# A nanobody against an arsenate reductase family protein

A methionine stands apart at this site on the target, an arsenate reductase family protein: it lies in a loop, while the rest of the site is helical and mixes leucines with charged and small side chains.

Target sequence: MTPLFLQYPACSTCQKAKKWLIENNIEYTNRLIVEDNPTVEELKAWIPRSGLPIKKFFNTSGLVYKELKLSEKLPSMTEEEQIALLATNGKLVKRPLVVTDSFVLVGFKPDEWEKLK

Starting nanobody: QVQLVESGGGLVQPGGSLRLSCAASGFTFSDYAMGWFRQDPGKEREFVAALSIRFGLAAYADSVKGRFTISRDNAKNTLYLQMNNPKPEDTAVYYCARGDSRIFRQRAEEYDYWGQGTQVTVSS

This is the structural model for those sequences.
Amino acid sequence: MTPLFLQYPACSTCQKAKKWLIENNIEYTNRLIVEDNPTVEELKAWIPRSGLPIKKFFNTSGLVYKELKLSEKLPSMTEEEQIALLATNGKLVKRPLVVTDSFVLVGFKPDEWEKLK
Amino acid sequence: QVQLVESGGGLVQPGGSLRLSCAASGFTFSDYAMGWFRQDPGKEREFVAALSIRFGLAAYADSVKGRFTISRDNAKNTLYLQMNNPKPEDTAVYYCARGDSRIFRQRAEEYDYWGQGTQVTVSS
Repeated sequence: MTPLFLQYPACSTCQKAKKWLIENNIEYTNRLIVEDNPTVEELKAWIPRSGLPIKKFFNTSGLVYKELKLSEKLPSMTEEEQIALLATNGKLVKRPLVVTDSFVLVGFKPDEWEKLK
Repeated sequence: QVQLVESGGGLVQPGGSLRLSCAASGFTFSDYAMGWFRQDPGKEREFVAALSIRFGLAAYADSVKGRFTISRDNAKNTLYLQMNNPKPEDTAVYYCARGDSRIFRQRAEEYDYWGQGTQVTVSS
């Protein structure tokens, strides 16, 4: 499976990740995380495949996260409710993401991204 | 049995205000997300605003953001839509709807129960 790269072009971290993929000759399918945001079904598959807690999928520094006061509200929500919330707005989702058949990478961390090679 | 009854529609001048109400019964109000949709004849229902009742999380269509406010009164099991600075393009039948979960959705097909609608006409 060609890796799926979900990114926001204006985000500097996403730009660094794109440059890293190109420099390492890694083919990928591009997906705009805000305009073509992850679905509930995708997140249900991707979160366990990442091996990370669901909180890592939230863009906690983002304006939407802060405006909704999610730091106060998420603790009272179930994981199913949190997944549903992530699927409502791509600006809530941590970027970039890389999705493969066997693993999911959240945020750009070059040492972790070595798996793509 | 689930009932949703809208009220408060009518004729309003551009730049004025109008508040729609949706009286809800037959279910535990805080267990659901609720929304307002609107419809012109011959068109599909358009998302206006939604609220996750328990969590107070709201979403708005871009066309109404900053002008309309969704709110609720849990003691009265009532959902509201405050329509400030309405425009002629806001003229439509407005529907109150209840979803199947606690988190709002923006697509009409994700909503299980609907009121009969209330007409809002913004004079041109």

Residues are numbered sequentially along each chain, not by an antibody scheme. All structures were modelled, and each effect came from comparing predicted interfaces, with nothing measured. Every trial made replacements in the nanobody and was compared with the working design, the best one up to that point.

## Trial 1: R to Y at position 102, F to H at position 104

In the binder's CDR3, R102 formed a salt bridge with target E81, and F104 rested against target T88. Computed binding went down sharply, and no reliable pose emerged. Losing the positive charge, making position 104 more polar, or both could have been responsible.

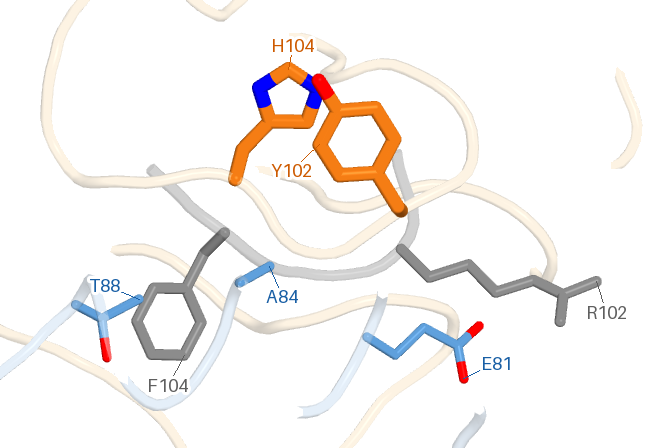
R to Y at position 102 and F to H at position 104, overlaid on the earlier pose near E81, A84 and T88, with old side chains gray, new ones orange and target residues blue. Dashes in these pictures mark polar contacts in a single prediction; the text counts only contacts that most of the models share.

## Trial 2: F to T at position 104, Q to L at position 106

Binder F104 lay against target T88, which its CDR3 neighbor Q106 only grazed. The variant was a far poorer predicted binder and could not be placed with confidence. Threonine may have been too small to stand in for the ring, though the leucine's effect was not separable.

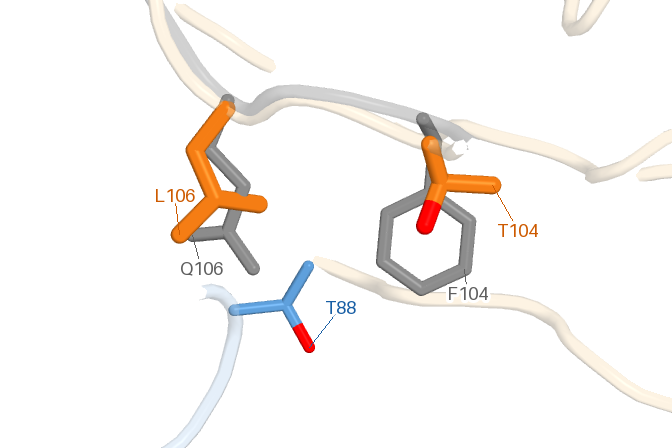
F to T at position 104 and Q to L at position 106, overlaid on the earlier pose beside target T88.

## Trial 3: L to M at position 57, A to G at position 58

In CDR2, L57 nestled against target L68, K73 and L85, while A58 brushed L68. The pair was predicted to be strongly deleterious, leaving the pose uncertain. Methionine and glycine both add flexibility, which may have loosened the loop.

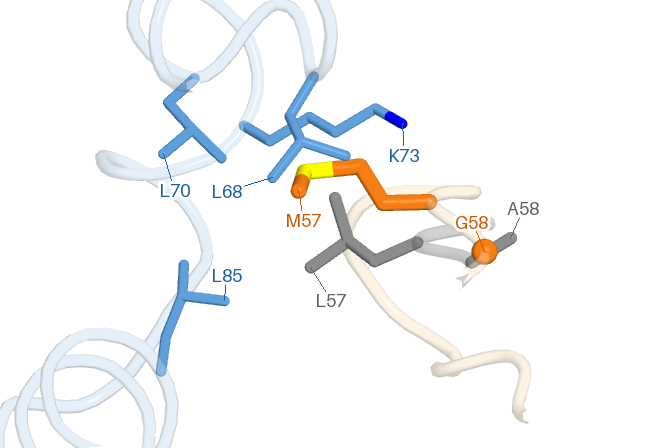
L to M at position 57 and A to G at position 58, overlaid on the earlier pose among target L68, L70, K73 and L85.

## Trial 4: F to L at position 55, G to A at position 56

Binder F55 contacted target M77 and E81, and its backbone hydrogen-bonded to K73, which G56 scarcely reached. Computed binding fell steeply, with no dependable pose. Leucine may have covered the methionine less well than a flat ring, although the alanine could also have contributed.

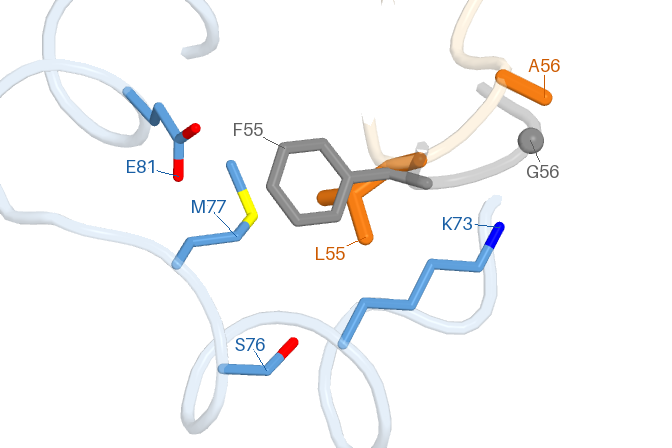
F to L at position 55 and G to A at position 56, with target K73, S76, M77 and E81.

## Trial 5: A to G at position 58, I to V at position 103

Binder A58 lightly touched target L68, and I103 in CDR3 sat against target E81 and A84. A much poorer predicted binder resulted, its placement unresolved. Each replacement removed just one carbon, suggesting little tolerance for trimming at one or both positions.

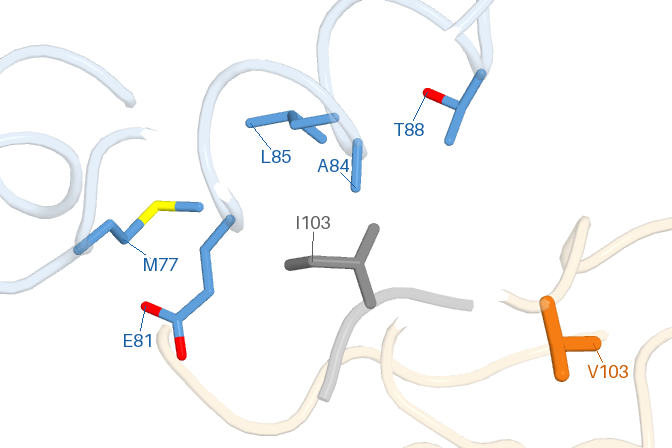
I to V at position 103, overlaid on the earlier pose near target M77, E81, A84, L85 and T88.

## Trial 6: I to L at position 103, R to K at position 105

Binder I103 leaned on target E81 and A84, while R105 had only marginal contact with target V40. These replacements were predicted to be highly deleterious and gave no trustworthy pose. Both preserved the general chemistry, so shape may have mattered, but the contacts did not explain so large a loss.

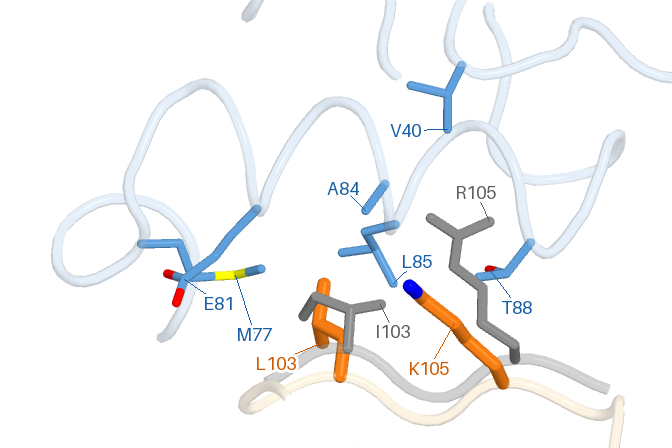
I to L at position 103 and R to K at position 105, with target V40, E81, A84 and L85.

## Trial 7: G to W at position 56, R to Y at position 102

Binder G56 sat at the fringe of target K73, and R102 paired with target E81. Computed binding dropped a long way, and the model found no convincing arrangement. The salt bridge was no longer possible, and tryptophan may also have crowded CDR2.

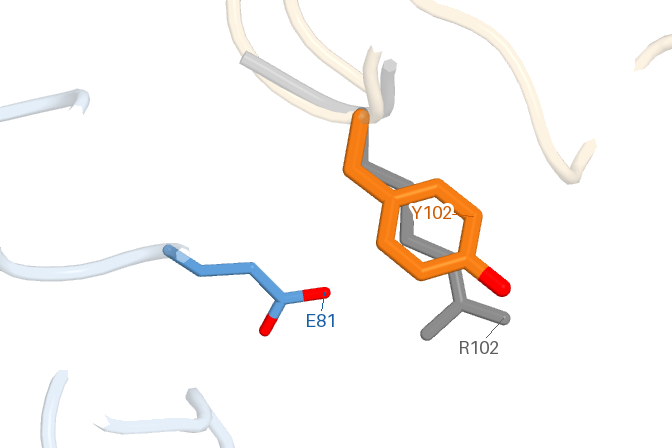
R to Y at position 102, overlaid on the earlier pose beside target E81.

## Trial 8: S to D at position 30, G to D at position 56

S30 in CDR1 had no consistent contact with the target, and binder G56 skimmed target K73. The variant was a better predicted binder and became the working design.

D56 hydrogen-bonded to K73 through its backbone, while D30 still made no lasting contact. An acidic side chain near a lysine is plausibly favorable, though no salt bridge appeared. The new bond pointed to position 56, but neither replacement was tested alone.

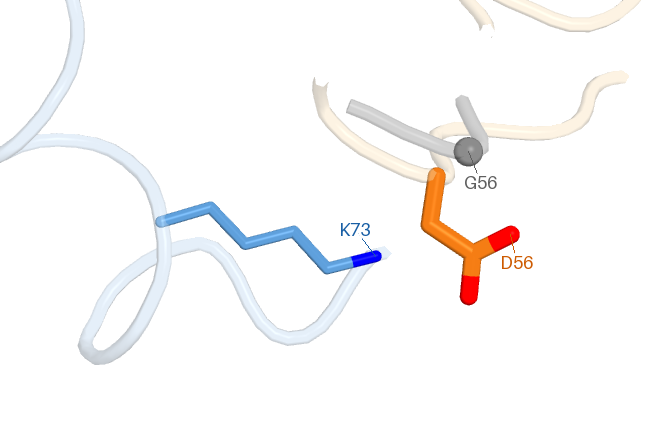
G to D at position 56, beside target K73.

## Trial 9: F to Q at position 55, R to T at position 102

Binder F55 covered target M77 and E81 and bonded to K73 through its backbone, while R102 supplied the salt bridge to E81. Computed binding went far down, and the pose became unreliable. Removing both the ring and the charge probably left little to hold the region around E81.

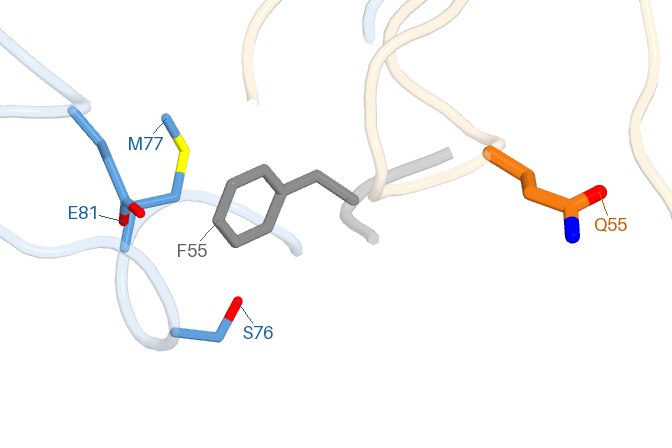
F to Q at position 55, overlaid on the earlier pose near target S76, M77 and E81.

## Trial 10: L to I at position 57, F to Y at position 104

In the working design, L57 touched target L68, L70, K73, M77 and L85, and F104 rested on target T88. The pair was predicted to be beneficial, and both replacements were carried forward.

I57 kept those contacts except the one with M77. Y104 stayed against T88 and added a hydrogen bond to it. Tyrosine likely suited the threonine, which offers both a methyl group and a hydroxyl, though the isoleucine may have shared in the gain.

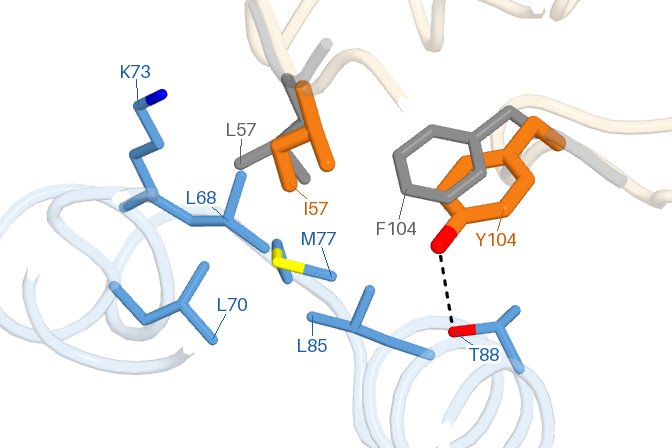
L to I at position 57 and F to Y at position 104, with target L68, L70, K73, M77, L85 and T88.

## Trial 11: I to L at position 103, Y to L at position 104

Binder I103 fitted against target E81, A84 and L85, and Y104 both touched and hydrogen-bonded to target T88. This was a poorer predicted binder than the working design.

L103 kept E81 and A84 but traded L85 for E80, and L104 touched T88 without the hydrogen bond. Elsewhere, binder F55, I57 and A59 gained contacts with target S76, M77 and T88, respectively. These apparently did not make up for the lost bond and the shift toward a more polar neighbor.

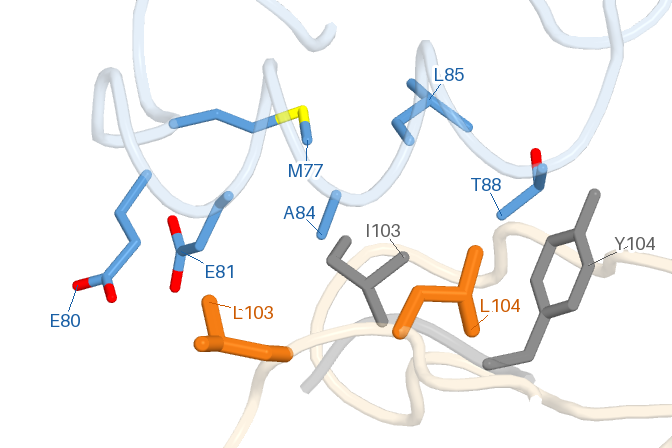
I to L at position 103 and Y to L at position 104, with target E80, E81, A84, L85 and T88.

## Trial 12: F to Y at position 55, A to F at position 58

Binder F55 lay over target M77 and E81 with its backbone bonded to K73, whereas A58 hardly reached target L68. Computed binding went up, and the variant became the working design.

Y55 retained the old contacts and added a hydrogen bond to E81, while F58 spread onto E67 and L68. Binder I57 also regained M77, and R102 settled against E81. The hydroxyl's bond to the glutamate and the larger nonpolar surface at position 58 could each have helped.

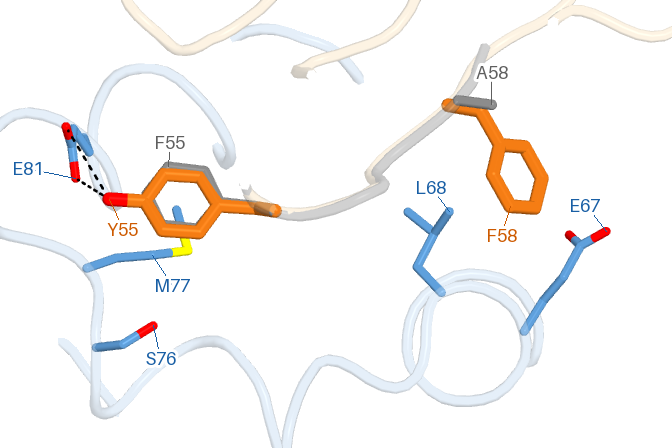
F to Y at position 55 and A to F at position 58, with target E67, L68, M77 and E81.

## Trial 13: I to P at position 57, R to F at position 102

Binder I57 sat among target L68, L70, K73, M77 and L85, and R102 lay against E81 in a salt bridge. The combination was predicted to be severely deleterious, with no credible pose. Proline may have distorted CDR2, and phenylalanine offered the glutamate no charge.

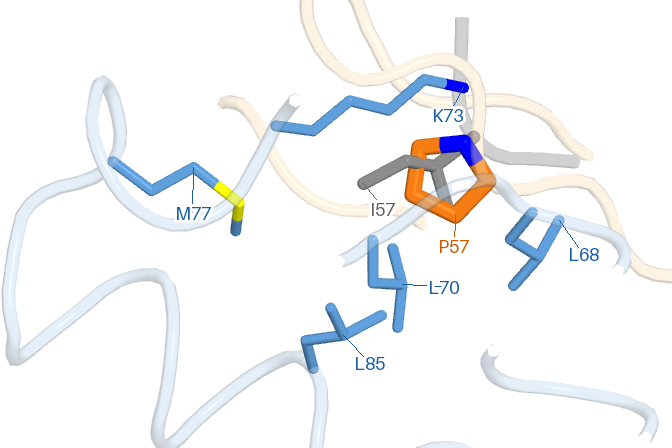
I to P at position 57, overlaid on the earlier pose among target L68, L70, K73, M77 and L85.

## Trial 14: F to Y at position 58, I to K at position 103

Binder F58 covered target E67 and L68, and I103 met target E81, A84 and L85. The result was a far poorer predicted binder that could not be positioned reliably. A charge against the nonpolar A84 and L85 seemed the likelier cause, but the added hydroxyl was not ruled out.

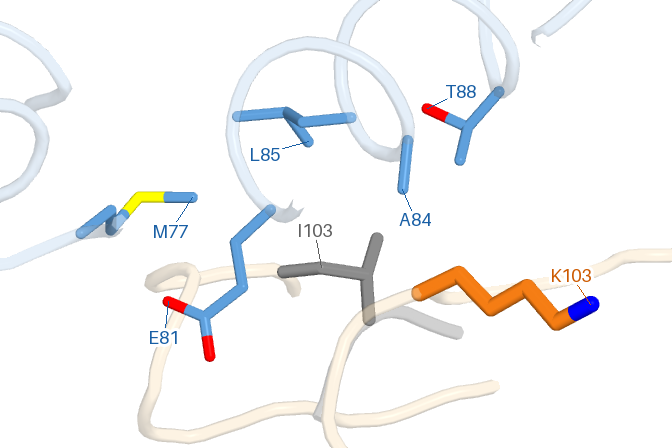
I to K at position 103, overlaid on the earlier pose near target E81, A84 and L85.

## Trial 15: Y to F at position 55, R to P at position 102

Binder Y55 hydrogen-bonded to target E81 and, through its backbone, to K73, and it lay against M77 and E81. R102 touched E81 and formed the salt bridge. Computed binding went down heavily.

F55 kept every contact except the hydrogen bond to E81, and P102 touched E81 without pairing with it. Since earlier working designs had carried F55, the lost charge or proline's constraint on CDR3 probably accounted for much of the fall.

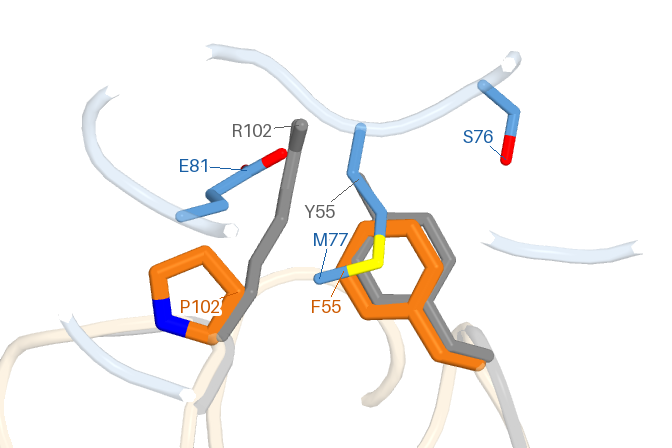
Y to F at position 55 and R to P at position 102, with target S76, M77 and E81.

## Trial 16: I to L at position 57, Q to H at position 106

Binder I57 contacted target L68, L70, K73, M77 and L85, while Q106 only brushed target T88. The pair was predicted to be about neutral, and the working design stayed unchanged.

L57 kept L68, M77 and L85 but lost L70 and K73. H106 lay against T88 and hydrogen-bonded to its backbone, while binder Y104 lost its own bond to T88. The gains and losses may have roughly cancelled.

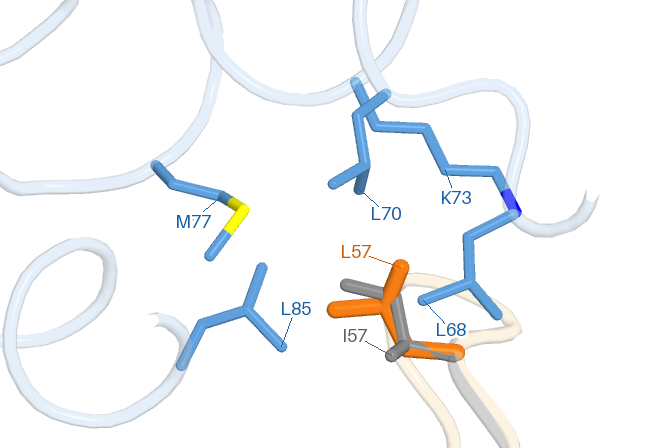
I to L at position 57, among target L68, L70, K73, M77 and L85.

## Trial 17: I to D at position 57, R to H at position 102

Binder I57 occupied the patch formed by target L68, L70, K73, M77 and L85, and R102 was paired with E81. Computed binding went down drastically, and no pose was well supported. Aspartate would be costly to bury among leucines, and the shorter, mostly uncharged histidine was probably a weak substitute for arginine.

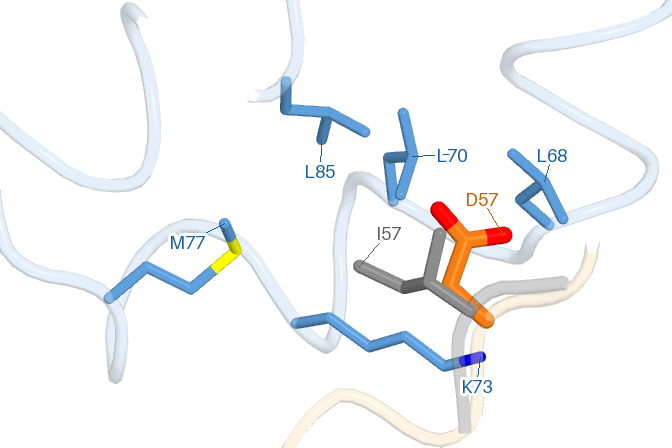
I to D at position 57, overlaid on the earlier pose among target L68, L70, K73, M77 and L85.

## The final design

The best design was the one from trial 12, which also carried the replacements from trials 8 and 10. It differed from the start by D30, Y55, D56, I57, F58 and Y104. It was a far better predicted binder, and its interface was modelled with confidence.

Final nanobody: QVQLVESGGGLVQPGGSLRLSCAASGFTFDDYAMGWFRQDPGKEREFVAALSIRYDIFAYADSVKGRFTISRDNAKNTLYLQMNNPKPEDTAVYYCARGDSRIYRQRAEEYDYWGQGTQVTVSS

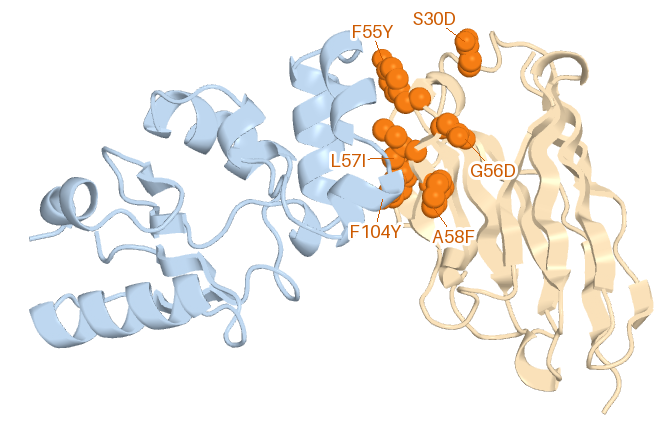
The final complex, with the target pale blue, the binder pale orange and side chains that differ from the start as orange spheres.

## What the predictions favor at this site

Replacements always came in pairs, so the preferences at single positions are inferences.

In CDR2, the predictions favored a branched hydrophobic residue, I or L, at position 57, facing the target's leucines and M77. Flanking it, they favored Y55 to cover M77 and bond to E81, D56 with its backbone bonded to K73, and F58 over E67 and L68.

In CDR3, they favored R102 as the partner of target E81, since every variant without it was a far poorer predicted binder. They also favored I103 against A84 and L85, where even V and L appeared only in poorer variants, and an aromatic residue at position 104, preferably a tyrosine that can bond to T88.

The predictions argued against removing the positive charge at position 102, putting a charge at 57 or 103, placing proline at 57 or 102, shrinking 58 to glycine, and giving up the ring at 55 or 104.